Designing a minibinder for a ribosomal protein L7/L12 C-terminal domain

The binder covers a mostly helical surface of the ribosomal protein L7/L12 C-terminal domain-containing protein from Chloroflexota, where exposed hydrophobic side chains lie among arginines and lysines.

Target sequence: MPAPQSLSCPNCNAALDYAGEQSVIRCEYCGSSVVVPESVRPTAPKPDPLVSDPTLSEVAALFRAGKRVQATILYREITGAGLKEAKLALDRFAAGEPLRRPNRMGG

Starting binder, 88 residues: SDEVVDKLADKVMKRVEKVVDEDPDADEEKKFKVFKKALKDALDEIADSAGSEDDRKELVEKFLDEMSDFFDFIGLLSIFKRVVKELM

Structure prediction before any mutation:
């Protein structure tokens, strides 16, 4: 196996040479265009298993890095939440619960 | 009045960010000075914009309650209480 992030052509199953820049490459064996999944790109964001809402992924990353002030600011900017709601969401996230937007009262 | 409090809270949080998240080596006295300046400026804006003494008092109470929750959340409530005691 040439690399841990190997890519295979979905048409012919050939191992493909990937340079890490292209979003689409051409299979040299069958000529098919192959979309490179973001999971094999070196710059692809790493999903947090407690974050299902992708708009909150940066909030989670900031909080995990210990940047509570930045996480709080960004959470409120994205969600429109008050400080109490932001604190509650991030405290629950710290306790192992999923990071969520604020409660819906009318929902 | 809630939009005034939220706007001022955001201004304070952005200034606090610079000495908490962006400068992890800041000691407590540096944090105190930054928090004091940020909170003083916000309280001065309330004083300048309030239409009455009762209005000012209500805005100050709401603002300080919201800031108390914030500083408690980031683990710096003791410095916040020190600042409020000096400003009030």
């Amino acid at each position: 196996m040439p690399a841990p992030q190997s890519l295979s052509c979905p048409n012919c199953n050939a191992a493909l040479d990937y340079a890490g820049e292209q979003s689409v490459i051409r299979c040299e064996y069958c000529g098919s265009s192959v979309v490179v999944p973001e999971s094999v790109r070196p710059t692809a964001p790493k999903p947090d298993p407690l974050v299902s809402d992708p708009t909150l992924s940066e909030v989670a990353a900031l909080f995990r890095a210990g940047k509570r002030v930045q996480a709080t600011i960004l959470y409120r900017e994205i969600t429109g939440a008050g400080l109490k709601e932001a604190k509650l969401a991030l405290d629950r996230f710290a306790a192992g619960e999923p990071l969520r937007r604020p409660n819906r009262m009318g929902g | 009045s809630d939009e005034v409090v939220d706007k001022l809270a955001d201004k304070v949080m952005k200034r606090v960010e610079k000495v908490v998240d962006e400068d992890p080596d800041a000691d407590e006295e540096k944090k105190f000075k930054v928090f004091k300046k940020a909170l003083k400026d916000a309280l001065d804006e309330i004083a300048d914009s309030a239409g009455s003494e009762d209005d000012r008092k209500e805005l100050v109470e709401k603002f300080l309650d919201e800031m108390s929750d914030f500083f408690d959340f980031i683990g710096l409530l003791s410095i916040f209480k020190r600042v409020v005691k000096e400003l009030m």

At the start, binder helix 1 runs along the target's V69, Q70, I73 and R76, while helix 3 meets its R68, K87, L90 and D91. Both helices reach target V69 and L83. All structures and binding outcomes here are computed, not measured.

Trial 1. Against the target, the V16Y, D21E variant is predicted to perform far worse than the starting design. It cannot be placed reliably. Binder V16 only grazes target V69, but D21 hydrogen-bonds to the backbone of target V69 and Q70. A longer glutamate may overshoot those partners, or tyrosine may crowd the interface. The starting design stays.

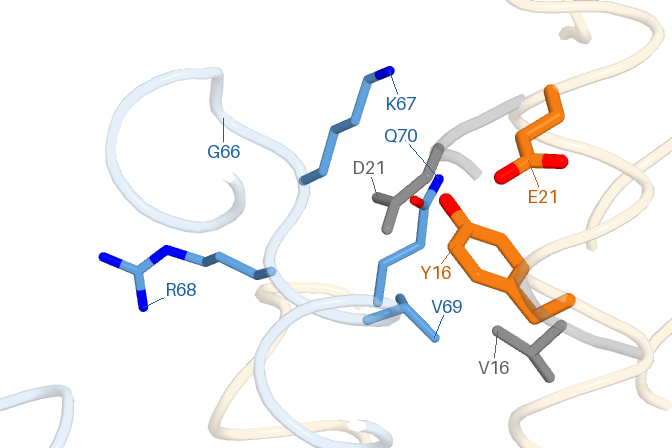
D21E and V16Y laid onto the earlier pose near target G66 to Q70, with old side chains gray, new ones orange and target residues blue. These views use one predicted model apiece and draw its polar contacts as dashes; the text follows the consensus of the predictions, so the two can differ.

Trial 2. The E66D, D69G variant is a better predicted binder than the starting design. Binder E66 forms a salt bridge with target R76 and rests against L83, whereas the shorter D66 only brushes L83 and K84. Binder position 69 remains marginal to target K87. The contacts do not explain the gain, but the bridge is evidently dispensable. Both changes are kept.

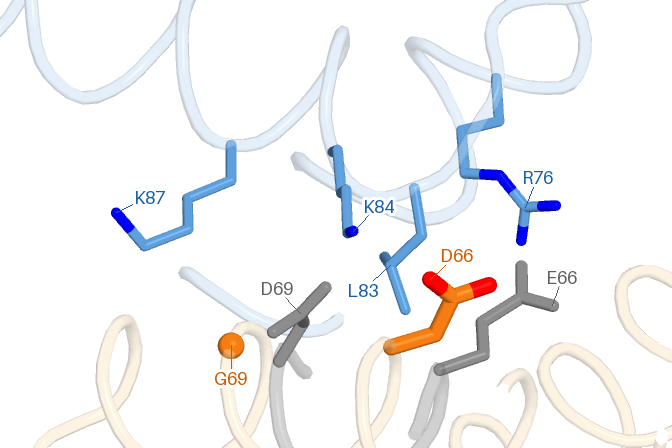
E66D and D69G with target R76, L83, K84 and K87.

Trial 3. Introduced into the best design so far, D10E and F73W produce a loss in predicted binding. Binder position 10 gives up its salt bridge with target R76 and brings negative charge near E77. W73 keeps most of the phenylalanine's contacts and hydrogen-bonds to target D91, while binder D6 gains a backbone hydrogen bond with R76. Charge repulsion or the larger ring may outweigh these additions. Neither change is kept.

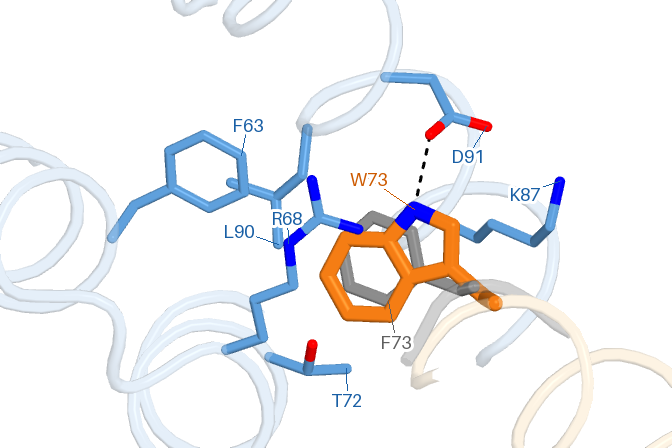
F73W among target F63, R68, T72, K87, L90 and D91.

Trial 4. The D10N, K14F, D21Y variant is predicted to perform far worse than the best design so far. Its position on the target is uncertain. The changes remove the charge that pairs with target R76, put a ring where the binder hardly reaches I73, and replace the aspartate that bonds to the target backbone. Any could contribute, and all are dropped.

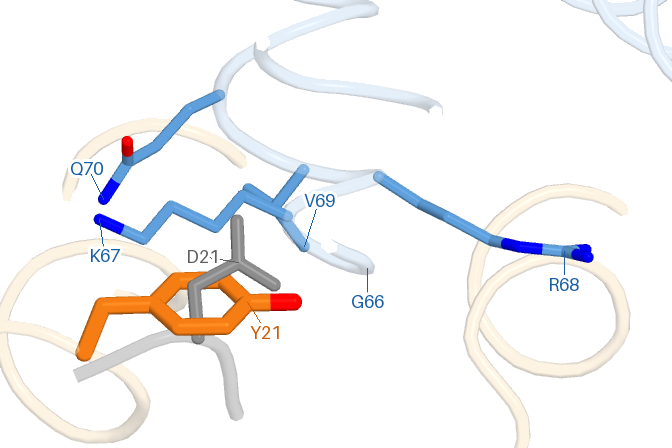
D21Y beside target G66 to Q70.

Trial 5. The D10I, D21N, F70A variant is expected to be a far worse binder than the best design so far. No dependable complex emerges. Besides neutralizing both aspartates, it removes the binder ring that lies across target V69 and L83, probably leaving a hydrophobic gap. The effects cannot be separated here, and the variant is discarded.

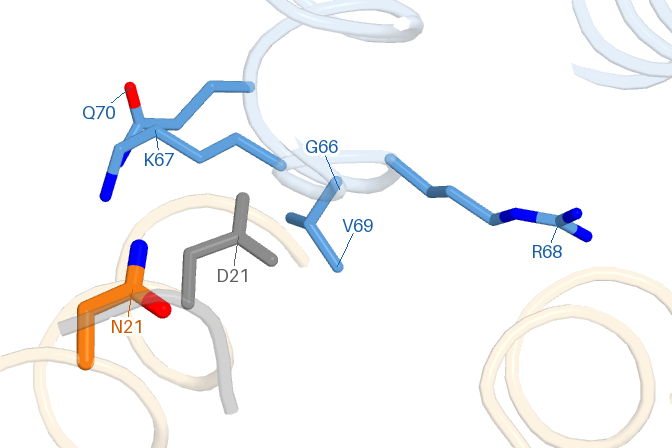
D21N next to target G66 to Q70.

Trial 6. Together, E17S and D66Q produce no net change in predicted binding. Binder E17 lies against target V69, Q70 and I73 and hydrogen-bonds to Q70, while serine reaches only V69. Binder Q66 makes fuller contact with target L83 than aspartate does. The changes may offset each other, or both may matter little. Neither is carried forward.

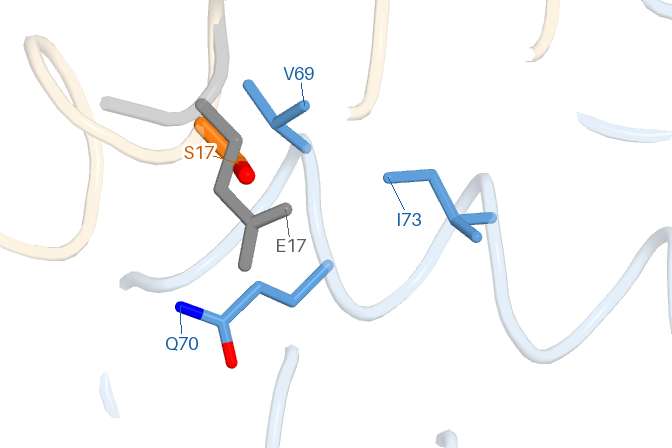
E17S with target V69, Q70 and I73.

Trial 7. Against the target, D21N alone is predicted to perform far worse than the best design so far. Although asparagine is nearly the size of aspartate, the binder no longer docks convincingly. The backbone NH groups of target V69 and Q70, near the start of a helix, probably need a charged carboxylate to accept their hydrogen bonds. Losing it could also account for trials 4 and 5. Binder D21 stays.

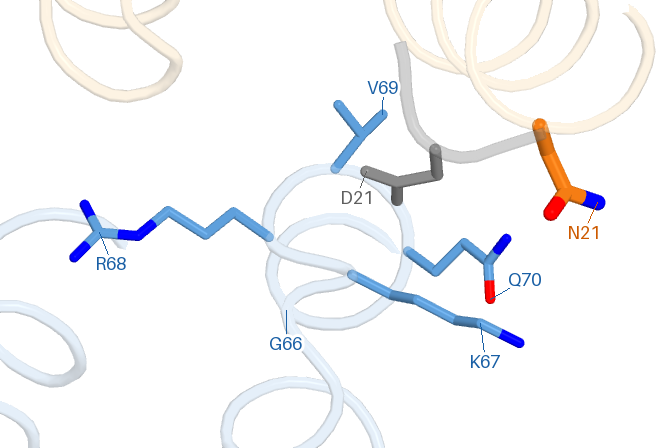
D21N against target G66, K67, R68, V69 and Q70.

Trial 8. The F73M variant is a better predicted binder than the best design so far. Methionine retains the backbone hydrogen bond with target R68 and the contacts with K87 and L90, lets go of F63 and D91, and reaches T72. Binder D66 now meets target K84, and binder I74 meets R68. A flexible hydrophobic chain may let helix 3 settle more closely than a rigid ring does. M73 is kept.

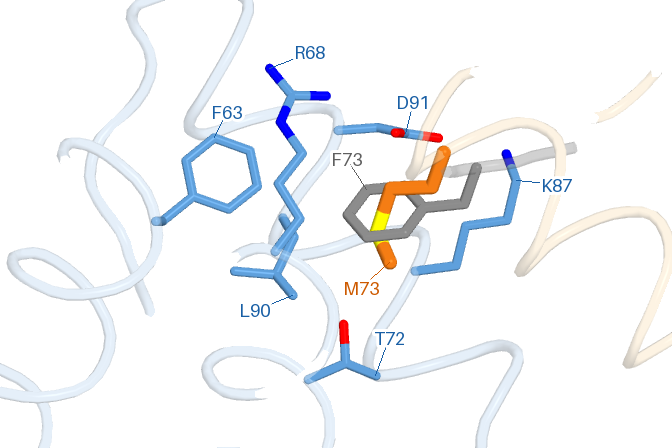
F73M among target F63, R68, T72, K87, L90 and D91.

Trial 9. Adding D6N, M13W and D65Y produces a large loss in predicted binding. The model finds no trustworthy arrangement. Binder D6 and D65 lose the charges that pair with target R76 and K84, respectively. Tryptophan may also be too bulky for the space that binder M13 fills between target I73, R76 and L83. None of the changes is retained.

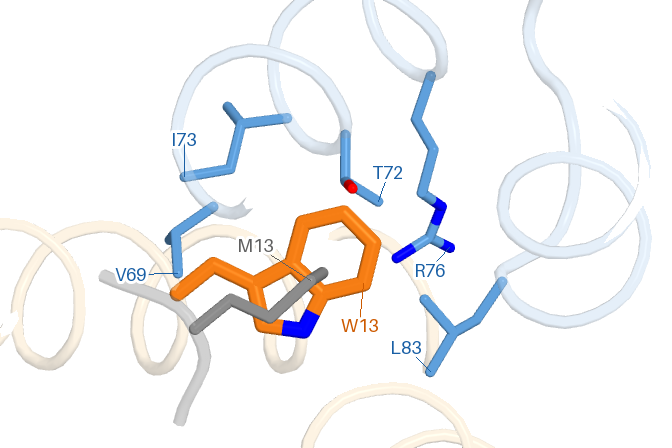
M13W with target V69, T72, I73, R76 and L83.

Trial 10. The M13L, D72E variant is predicted to perform better than the best design so far. Binder L13 keeps target I73 and L83 and exchanges R76 for T72, while E72 forms a salt bridge with target K87, which aspartate scarcely reaches. Binder V16 closes onto target V69, though D66 loses its hold on K84. Compact hydrophobic packing and a longer acid may both help. Both changes are kept.

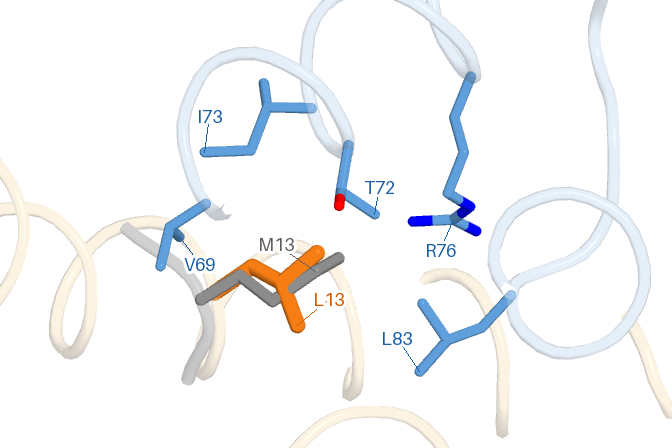
M13L with target V69, T72, I73, R76 and L83.

Trial 11. The D6N, D10G, E17L variant is expected to be a better binder than the best design so far. This is despite losing both salt bridges from helix 1 to target R76. Binder N6 instead makes a backbone hydrogen bond with R76, touches G82 and bonds to the backbone of L83, while G10 hardly meets R76. Binder L17 covers target V69, Q70 and I73 as glutamate did, and its nonpolar chain probably suits the valine and isoleucine better. All three are kept, with the credit undivided.

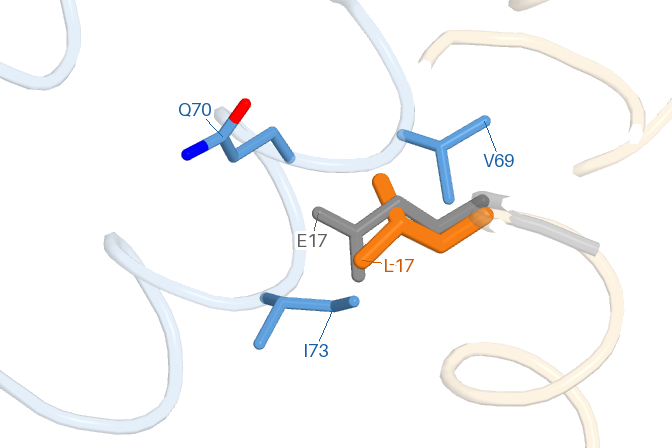
E17L over target V69, Q70 and I73.

Trial 12. Introduced into the best design so far, N6K and G10E leave predicted binding about the same. Binder K6 keeps the contacts with target R76 and G82 but bonds to the backbone of G80 instead of L83. E10 restores a salt bridge to R76 while sitting near the like-charged E77, so attraction and repulsion may cancel. Binder D66 also moves against target L83. N6 and G10 stay.

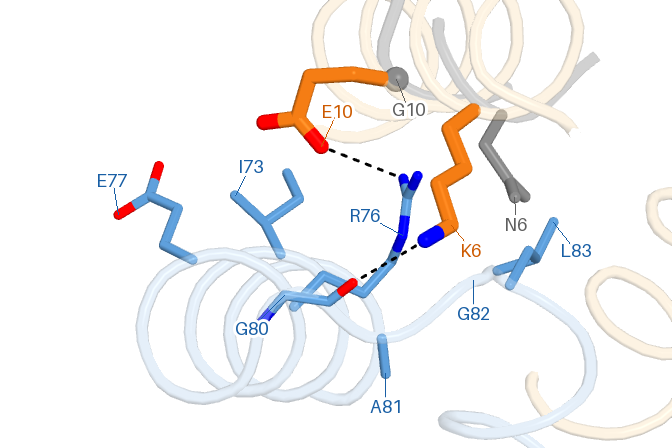
N6K and G10E near target I73, R76, E77 and G80 to L83.

Trial 13. Against the target, the L17K, M67P variant is predicted to perform far worse than the best design so far. Its docking is unresolved. Lysine puts a positive charge where leucine covers target V69 and I73, on an already basic surface. Binder M67 only skims target L83, but proline there could distort helix 3. Either may be responsible, and both are dropped.

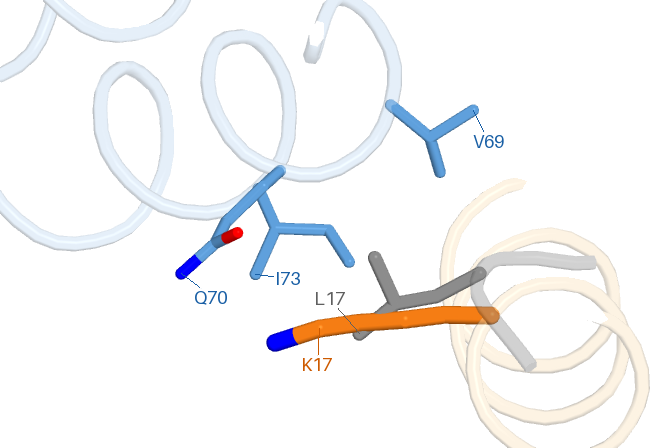
L17K laid onto the earlier pose near target V69, Q70 and I73.

Trial 14. The L13R, E72Q variant is a far worse predicted binder than the best design so far. It has no well-defined placement. Arginine would bury a charge among target T72, I73 and L83, close to R76, and glutamine cannot form the salt bridge with target K87. Both are plausible causes, and neither change is kept.

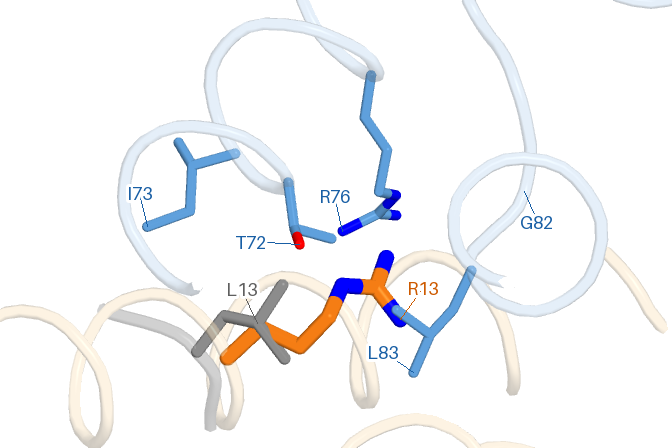
L13R laid onto the earlier pose near target T72, I73, R76, G82 and L83.

Trial 15. Combining G10W and D66V produces a loss in predicted binding. Binder W10 spreads over target T72, I73, R76, G82 and L83, and V66 rests on L83. However, binder N6 loses its backbone hydrogen bond with R76, the E72 bridge to target K87 breaks, and binder K14 comes near the like-charged R76. The added bulk seems to displace more useful contacts. Both changes are discarded.

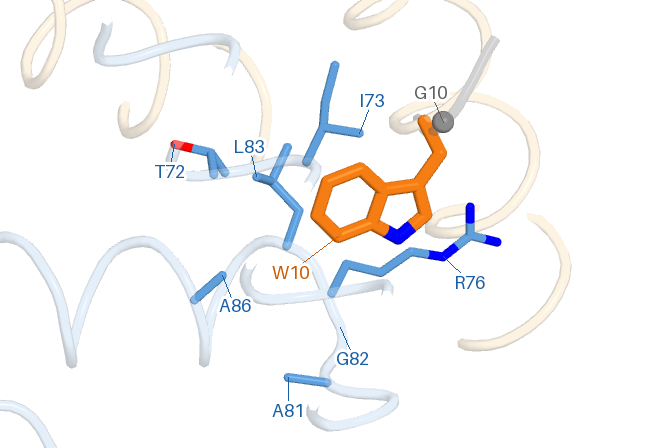
G10W with target T72, I73, R76, A81, G82, L83 and A86.

Trial 16. The L13Y, D66Q, F70E variant is predicted to perform far worse than the best design so far. No reliable binding mode appears. Q66 was tolerated in trial 6, so suspicion falls on the other two changes. Tyrosine may overfill the leucine's space, and glutamate puts a charge where binder F70 covers target V69, T72 and L83. The variant is not carried forward.

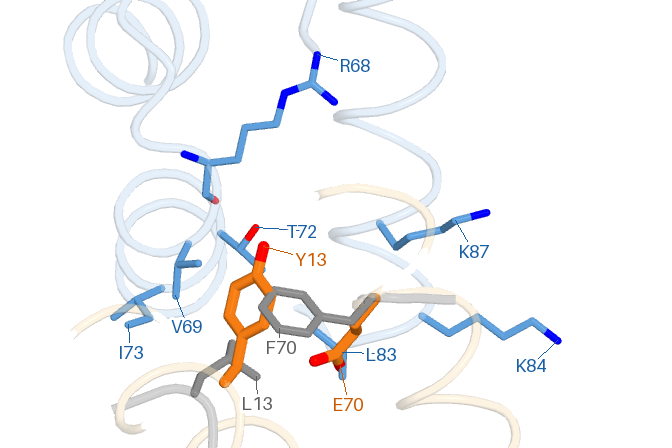
L13Y and F70E laid onto the earlier pose near target V69, T72, I73 and L83.

Trial 17. The G10L variant is expected to be a far worse binder than the best design so far. Leucine contacts target I73, R76 and E77, and the binder shifts. Binder K14 pairs with target E77, and D66 bonds to R76 and the L83 backbone, but N6 loses its contacts with R76, G82 and L83. A hydrophobic side chain here appears to draw helix 1 out of its favored position. G10 stays.

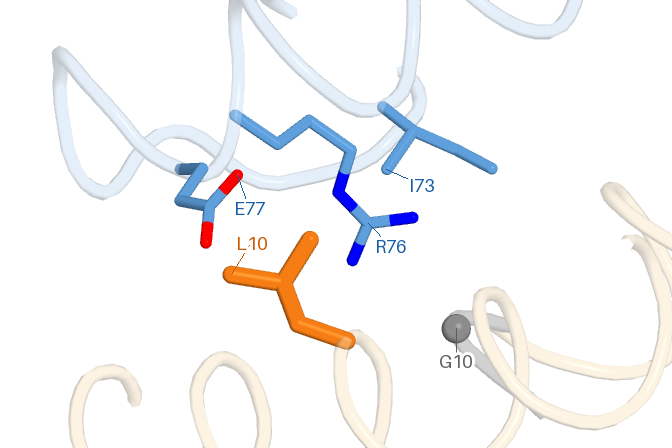
G10L beside target I73, R76 and E77.

The best design overall comes from trial 11 and carries D6N, D10G, M13L, E17L, E66D, D69G, D72E and F73M. It is predicted to bind far better than the start, with a confidently modelled interface.

Final binder: SDEVVNKLAGKVLKRVLKVVDEDPDADEEKKFKVFKKALKDALDEIADSAGSEDDRKELVEKFLDDMSGFFEMIGLLSIFKRVVKELM

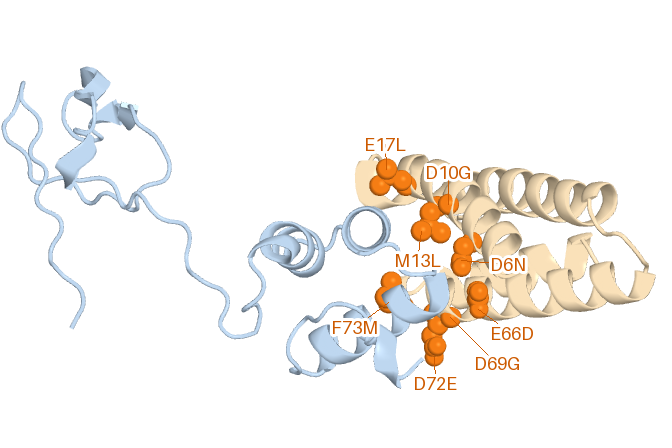
The final complex, with the target pale blue, the binder pale orange and side chains that differ from the start as orange spheres.

For this target, the predictions favor a hydrophobic center with polar contacts at its edges. Binder A9, L13, V16, L17, V20, F70 and I74 cover the patch formed by target V69, T72, I73 and L83. Leucine suits positions 13 and 17, and methionine outperforms phenylalanine at 73, against target K87 and L90. At the edges, the clearest preference is for binder D21, bonded to the backbone of target R68, V69 and Q70, where even asparagine is predicted to be very costly. Binder E72 pairs with target K87, and N6 bonds to the backbone around R76 and L83, a role lysine may also fill. Salt bridges to target R76 appear optional.

The predictions argue against replacing binder D21 or putting a large hydrophobic residue at position 10, where glycine serves well. On evidence from combined changes only, they also disfavor aromatic or positive residues at 13, lysine at 17, loss of the ring at 70 and proline within helix 3.